# Mutating a minibinder against a nickel-dependent hydrogenase large subunit

Target, from the nickel-dependent hydrogenase large subunit of Bacillus velezensis: MKHYEVTRHAVDRAVERLGISRPQAAGHIRNLMQTAFYVGDLSNEHGHRTKAFDHIKSRTRLIVDGIRVVTVYKMGSFGASRR

Starting binder: MSKKDAKIFLDKLYDLANKLIDFKGSSKEKAEKAKEVADEFFKFLKENGIKKFSKIITEKDIKKLKKYSKDSDKLLKALVKLAAKATNFLIENS

Here is the predicted structure of the unmutated complex.
């Protein structure tokens, strides 16, 4: 079983973008990581390298730095041009 | 390629990936399901015109999908990787 830490920022994004209650957000994110697919490395605007994981059932992308989930995206909501 | 086209492509890839994830059966039945999903994908490409999605899918991607058309696990991973390319396009162009 792989253990991930969840940042405050990732919790904030889960509440905002996935509609998850704040008390349950970290647990929800950890659950998504159990079945998400690694889809490659990314560089952020500062050149820092992170890993992207896609959870297919929920259409969620999770961005991971080491053992920390640092942000999440809901795929299919791109009309709002959110980052 | 428009953001609308990329969304249509991504939605189709997730639909097909979910069909493989959800399917339960023997190894033979999974291989048959993989062929069905691959055929559905290529029908989708033919109906839309492959050139419409050329900023996301390459001939190398197409060859890989054909190669894995009867291998559920490999086909699923190829579809997920292709969906990730579509997602990257949408993020970069939003």
């Amino acid at each position: 079983m792989k253990h991930y830490e969840v940042t405050r920022h990732a919790v904030d994004r889960a509440v905002e973008r996935l509609g998850i209650s704040r008390p349950q957000a970290a647990g929800h994110i950890r659950n998504l990581m159990q079945t998400a697919f690694y889809v490659g490395d990314l560089s952020n605007e500062h050149g820092h390298r992170t890993k992207a994981f896609d959870h297919i059932k929920s259409r969620t992308r999770l961005i991971v730095d080491g053992i920390r989930v640092v942000t999440v995206y809901k795929m299919g909501s791109f009309g709002a041009s959110r980052r | 390629m428009s953001k609308k086209d990329a969304k249509i492509f991504l939605d189709k890839l997730y639909d097909l990936a979910n069909k493989l994830i959800d399917f339960k059966g023997s190894s033979k039945e999974k291989a048959e399901k993989a062929k069905e999903v691959a055929d559905e994908f290529f029908k989708f490409l033919k109906e839309n015109g492959i050139k419409k999605f050329s900023k996301i899918i390459t001939e190398k991607d197409i060859k890989k999908l054909k190669k894995y058309s009867k291998d559920s696990d490999k086909l699923l991973k190829a579809l997920v990787k292709l969906a990730a390319k579509a997602t990257n396009f949408l993020i970069e162009n939003s």

All structures and binding changes described here were predicted by computation, not observed in experiments.

## Step 1: V80Y + K81V

The predicted outcome of V80Y + K81V was a large loss of binding. In the starting binder, the first template, V80 on helix 4 rested against target F37 and I56, while K81 only grazed target Y38. The variant could not be placed reliably on the target. Tyrosine may have been too bulky, although the two mutations were not separated.

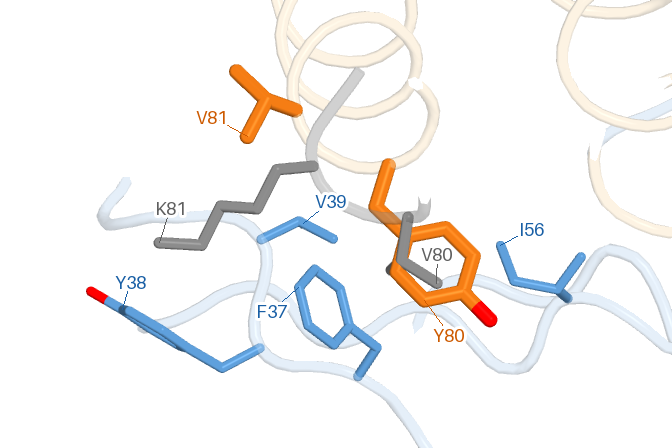
V80Y + K81V near target F37, Y38, V39 and I56, with old side chains gray, new ones orange and target residues blue. Each close-up shows one of several predicted models, with close polar atoms joined by dashes; the text counts only contacts that most of the models share.

## Step 2: D11V + A84Q

The D11V + A84Q variant was predicted to bind much less strongly. D11 on binder helix 1 had formed a salt bridge with target R59, and A84 on helix 4 had lain against target V39. Valine cannot pair with arginine, and glutamine needs more room than alanine. Either could explain why no dependable complex emerged.

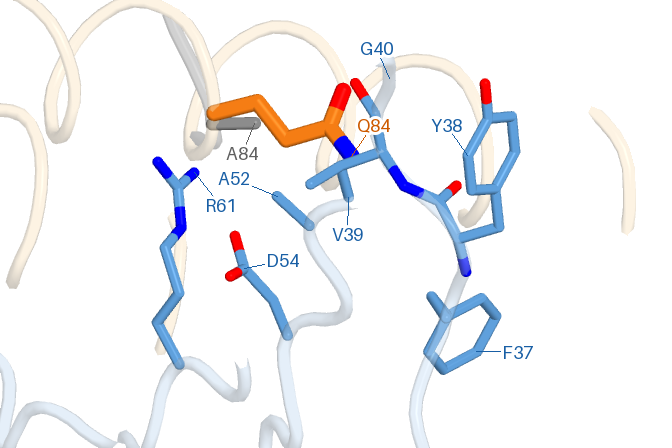
A84Q overlaid on the template's pose, near target V39, D54 and R61.

## Step 3: A17G + I21K

Given A17G + I21K, the binder was expected to bind far worse. Both helix 1 residues faced target I56, A17 marginally and I21 closely. Glycine tends to destabilize helices, and lysine brought a positive charge toward target K57. These were plausible liabilities, but the variant's placement was too uncertain to inspect.

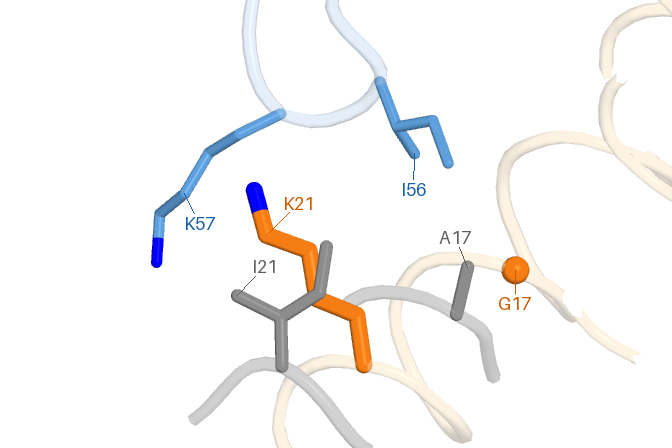
A17G + I21K beside target I56 and K57.

## Step 4: D22L + A84K

D22L + A84K was annotated as strongly affinity-reducing in the prediction. Leucine removed the charge that had paired binder D22 with target K57. Lysine put a long, positive side chain in the small space by target V39, near target R61. Again, no credible binding mode was found.

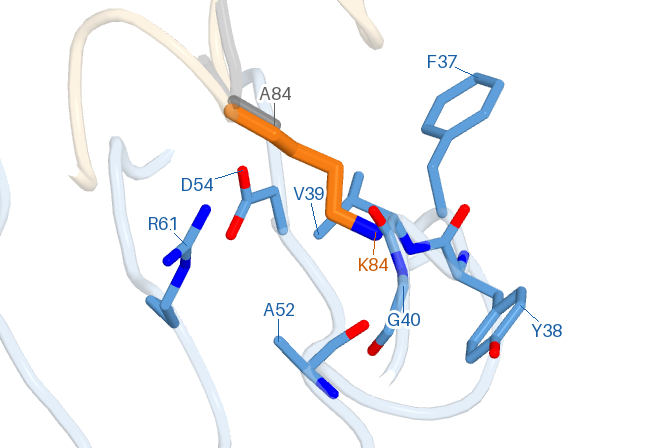
A84K overlaid on the template's pose, near target V39, D54 and R61.

## Step 5: K64E + N88T

The computed outcome of K64E + N88T was a gain in binding, and this variant became the template. Position 64, on binder helix 3, had no lasting target contact before or after. On helix 4, T88 kept the hydrogen bond that N88 had made to target R61.

The binder's A84 backbone now also bonded to R61, while its L10 and I91 met target M75 and Y73, respectively. The shorter threonine may have let helix 4 settle better, and glutamate may have suited the positively charged target from a distance. Neither was tested alone.

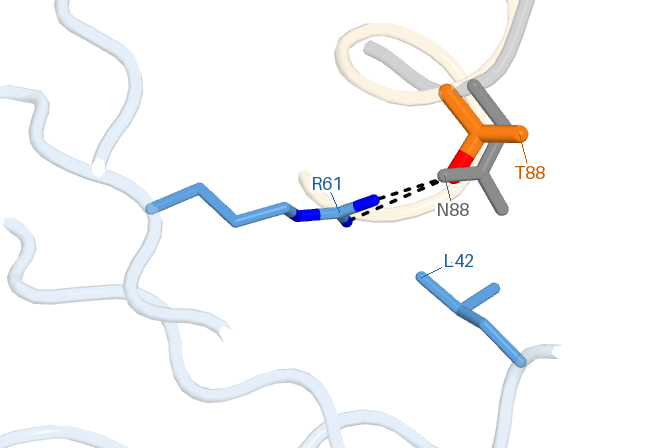
N88T beside target L42 and R61.

## Step 6: L90W + S94F

The L90W + S94F variant was modelled as binding less strongly. Binder L90 and the terminal S94 had both leaned on target F78, and the S94 backbone had hydrogen-bonded to target R82. The aromatic replacements made only glancing contacts, W90 with target M75 and S77, and F94 with target S81. Binder K3 reached F78 and I91 shifted to M75, but that apparently did not compensate.

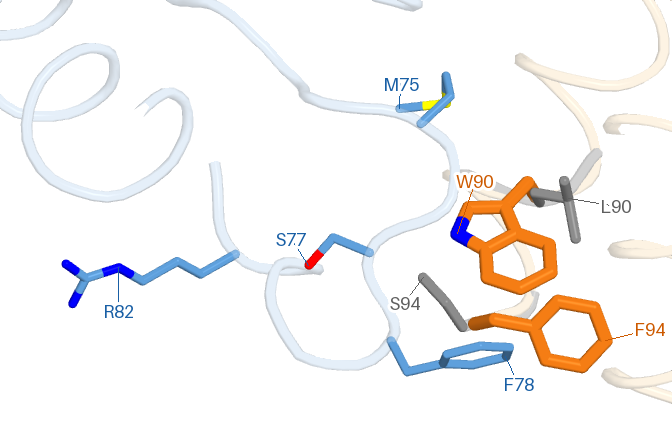
L90W + S94F near target M75, S77, F78 and R82.

## Step 7: D11W + V80F

With D11W + V80F, the binder was predicted to bind far worse, and its position on the target became uncertain. Tryptophan removed the charge paired with target R59, while phenylalanine may have crowded target F37 and I56. As in step 1, a ring at binder position 80 came with a second mutation, so its role remained unproven.

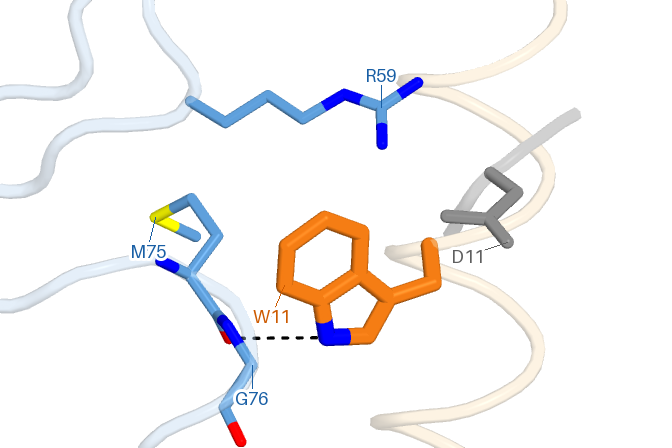
D11W near target R59, M75 and G76.

## Step 8: L10F + I91T

The prediction marked L10F + I91T as affinity-reducing. Binder F10 kept the leucine's contact with target M75 and added R59. However, T91 gave up the isoleucine's close fit with target Y73 and F78, only skimming F78 and R82. The hydrogen bonds from binder A84 and T88 to target R61 disappeared, and binder K7 approached the like-charged R59. These changes probably outweighed a new contact between binder K77 and target F37.

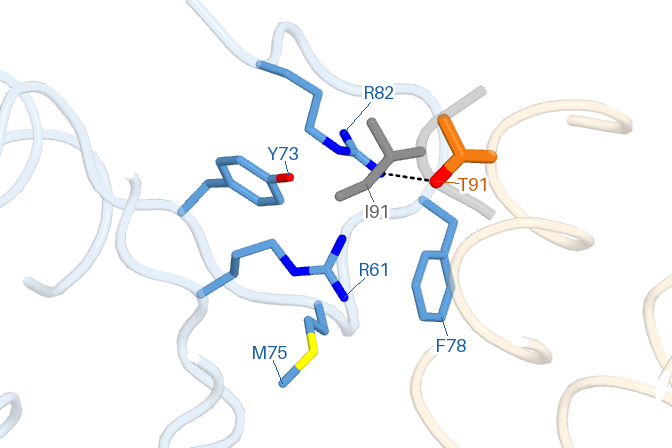
I91T near target R61, Y73, F78 and R82.

## Step 9: T87E

The modelled outcome of T87E was a large loss of binding. Locally it looked attractive: the glutamate kept threonine's contacts with target R61 and M75, and added a hydrogen bond to the target's G76 backbone and a salt bridge with R82.

Yet binder A84 and T88 again lost their bonds to R61, L10 left M75, and K7 neared R59. The longer, charged side chain seemed to buy its own interactions by disrupting those of its neighbors.

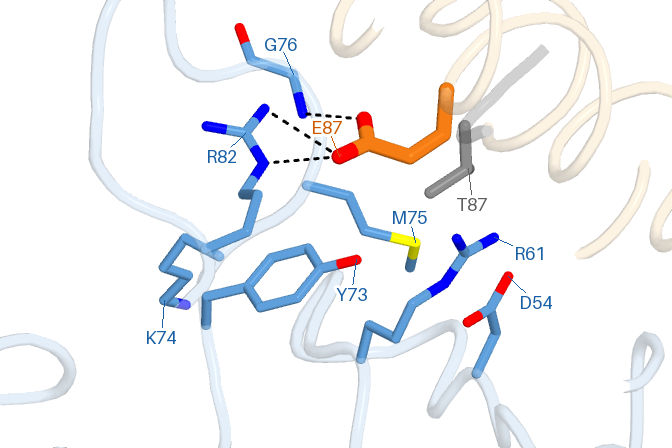
T87E among target R61, M75, G76 and R82.

## Step 10: L10V + V80K

The L10V + V80K variant was expected to bind less strongly. The shorter V10 only brushed target M75. K80 still lay against target F37 and I56, perhaps because its flexible carbon chain could stand in for valine. Binder N18 gained a hydrogen bond to the I56 backbone, but L76 lost target F37 and S94 lost target F78, suggesting looser nonpolar packing overall.

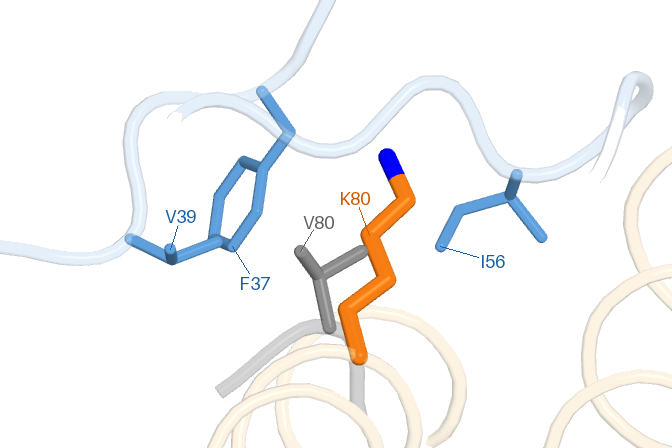
V80K against target F37, V39 and I56.

## Step 11: A17Y + A84E

Once given A17Y + A84E, the binder was computed to bind far worse, with no trustworthy pose. Both mutations enlarged an alanine facing the target, A17 by I56 and A84 by V39. Crowding was a reasonable suspect, and could also have broken the bond from the binder's A84 backbone to target R61.

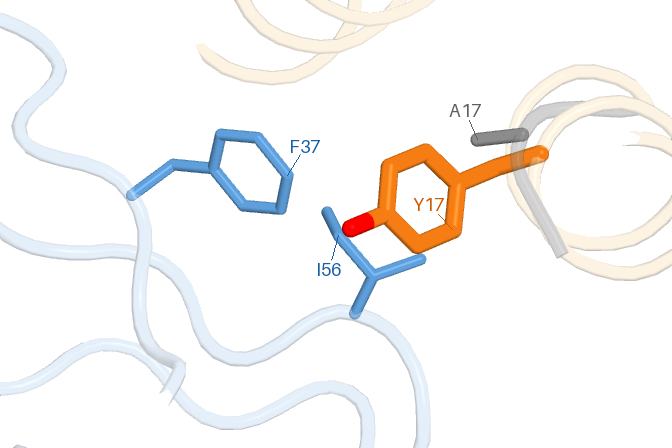
A17Y overlaid on the template's pose, near target F37 and I56.

## Step 12: D11Q + A84E

The predicted annotation for D11Q + A84E was strongly affinity-reducing. Glutamine removed the charge facing target R59, and glutamate again replaced the alanine by target V39. Every variant with a larger residue 84 had now lacked a reliable complex, whether that residue was neutral, positive or negative. This pointed to size, although each carried another mutation.

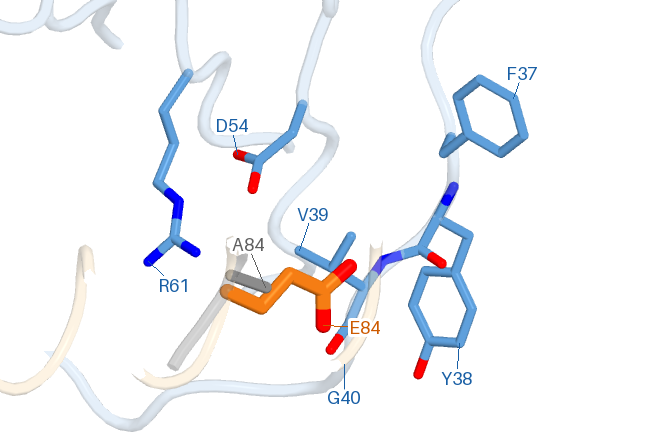
A84E overlaid on the template's pose, near target V39, D54 and R61.

## Step 13: Y14F

The predicted result of Y14F was a large loss of binding. On binder helix 1, phenylalanine touched the same target residues as tyrosine had: I56, R59 and M75. Only a hydroxyl group was removed, and the contacts did not explain the drop.

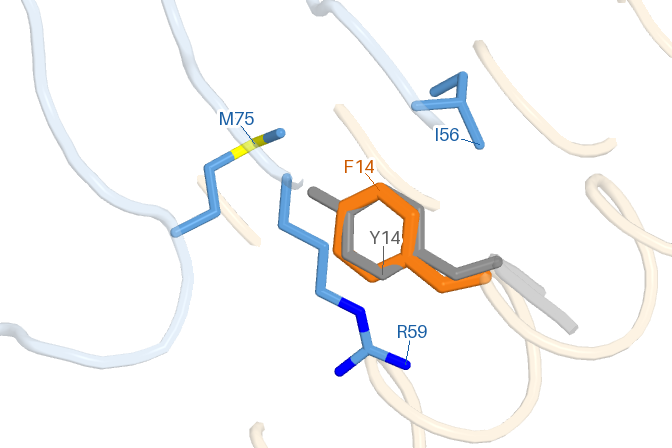
Y14F against target I56, R59 and M75.

## Step 14: Y14E + A17L

The Y14E + A17L variant was predicted to bind much less strongly and could not be confidently positioned. Glutamate might have paired with target R59, but it offered little to the nonpolar I56 and M75 that tyrosine had covered. Leucine simultaneously added bulk beside I56.

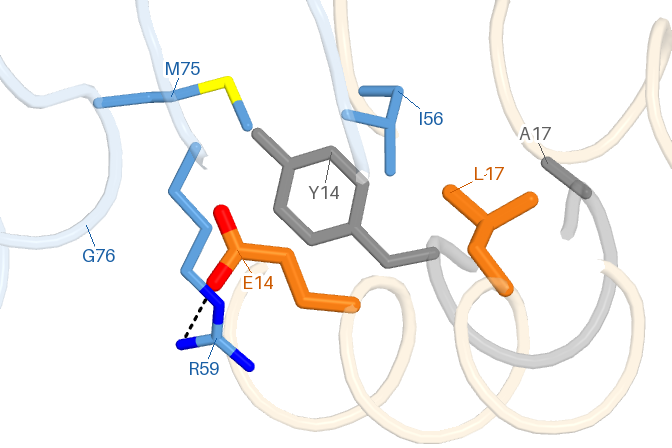
Y14E + A17L near target I56, R59 and M75.

## Step 15: Y14L

Given Y14L, the binder was expected to bind better, and the mutation joined the template. Leucine kept the contacts with target I56, R59 and M75, while binder D15 gained a salt bridge with R59. A smaller, branched side chain may have covered this patch while letting R59 reach D15. Since phenylalanine had fared poorly, hydrophobicity alone was evidently not enough.

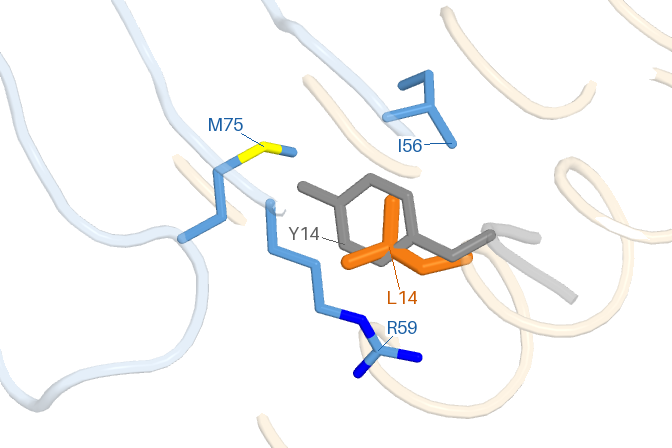
Y14L against target I56, R59 and M75.

## Step 16: K7Y + A17L

K7Y + A17L was classed as affinity-reducing in the prediction. Both helix 1 positions went from marginal to firm contact, Y7 with target G76 and F78, and L17 with target I56. However, binder V80 lost I56, and the salt bridge between binder D15 and target R59 vanished. The added bulk may have displaced more useful interactions.

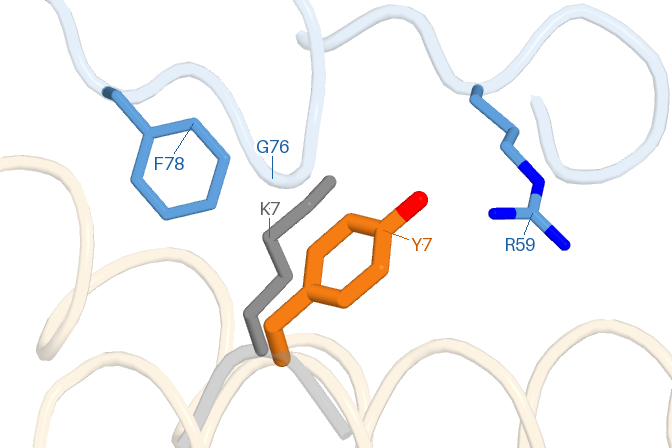
K7Y near target R59, G76 and F78.

## Step 17: D11N

The computed outcome of D11N was no real change in binding, and the template kept D11. The salt bridge to target R59 became a hydrogen bond, and binder N18 bonded to the target's I56 backbone. The charge at position 11 thus seemed dispensable here, perhaps because the similarly shaped asparagine still held R59 and D15 supplied a charge nearby.

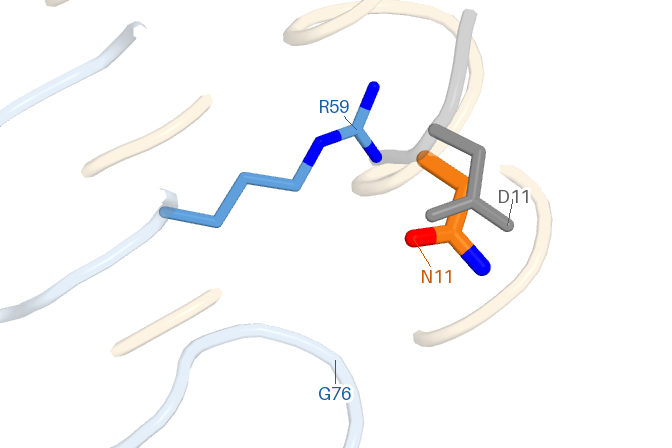
D11N beside target R59 and G76.

## Step 18: K7R + I91E

The K7R + I91E variant was modelled as binding more strongly and became the template. Where K7 had scarcely reached target G76, R7 hydrogen-bonded to its backbone. E91 kept the isoleucine's contact with target Y73, added a hydrogen bond to it, and formed salt bridges with target R61 and R82. Binder E92 also paired with R82, and N18 bonded to the target's I56 backbone.

Unlike E87, this glutamate engaged the arginines without costing the existing bonds to R61. That probably helped, although R7 may share the credit.

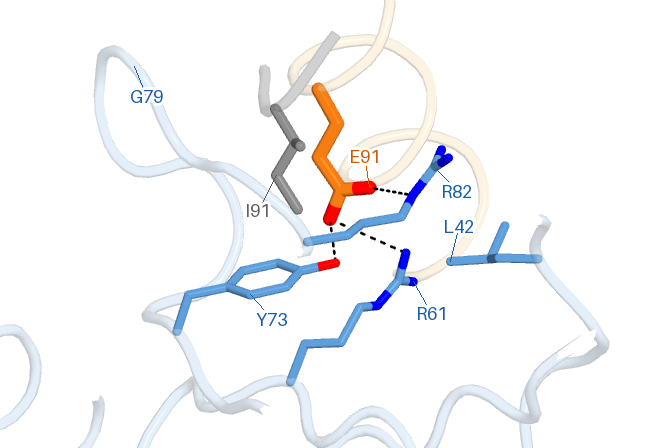
I91E among target R61, Y73 and R82.

## Step 19: L14P + A17N

With L14P + A17N, the binder was predicted to bind far worse, and no convincing complex formed. Proline probably distorted helix 1 while removing the leucine that covered target I56, R59 and M75. Asparagine also placed a polar group by the nonpolar I56.

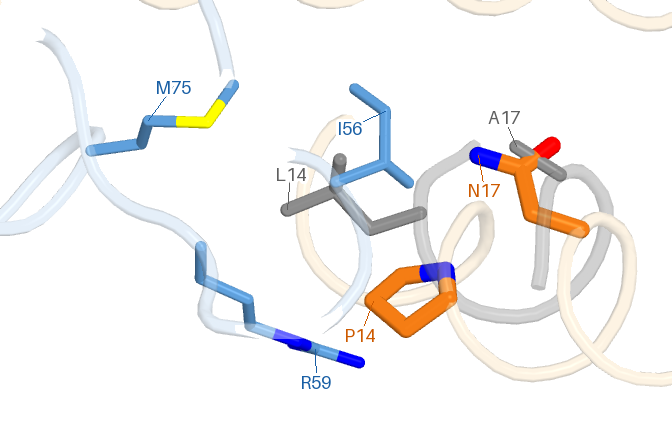
L14P + A17N overlaid on the template's pose, near target I56, R59 and M75.

## The final design

The best design was the step 18 template, carrying K7R + Y14L + K64E + N88T + I91E. It was predicted to bind far better than the starting binder, with a confidently modelled interface.

Final binder: MSKKDARIFLDKLLDLANKLIDFKGSSKEKAEKAKEVADEFFKFLKENGIKKFSKIITEKDIKELKKYSKDSDKLLKALVKLAAKATTFLEENS

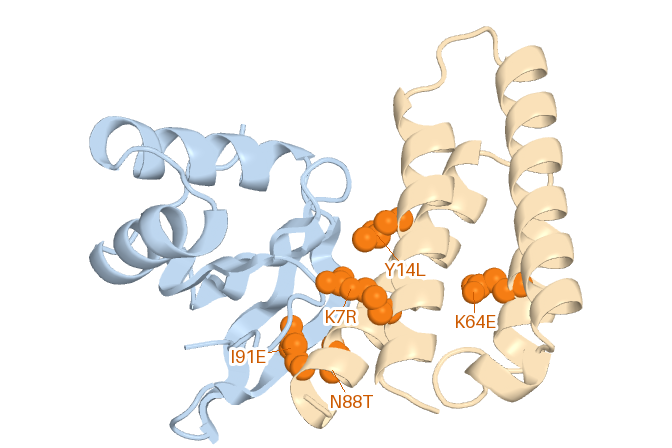
The final complex, with the target pale blue, the binder pale orange and side chains that differ from the start as orange spheres.

## What this target wants from a binder

The predictions favored modest nonpolar side chains on the target's hydrophobic patches: binder L10, L14 and I21 along target M75 and I56, and binder L76, V80 and A84 over target F37 and V39. Around these, they favored acids facing the target's positive residues, with binder D11 (or a neutral asparagine) and D15 at R59, D22 at K57, E91 at R61 and R82, and E92 at R82. Compact threonines at binder positions 87 and 88 suited target R61, while binder R7 and N18 bonded to the target's loop backbone.

They disfavored phenylalanine at binder position 14 and glutamate at 87. On the weaker evidence of paired mutations, they also argued against replacing A17 or A84, proline in helix 1, and aromatic rings at 80, 90 or 94. New contacts generally accompanied better predicted binding only when the existing ones, especially those to target R59 and R61, survived.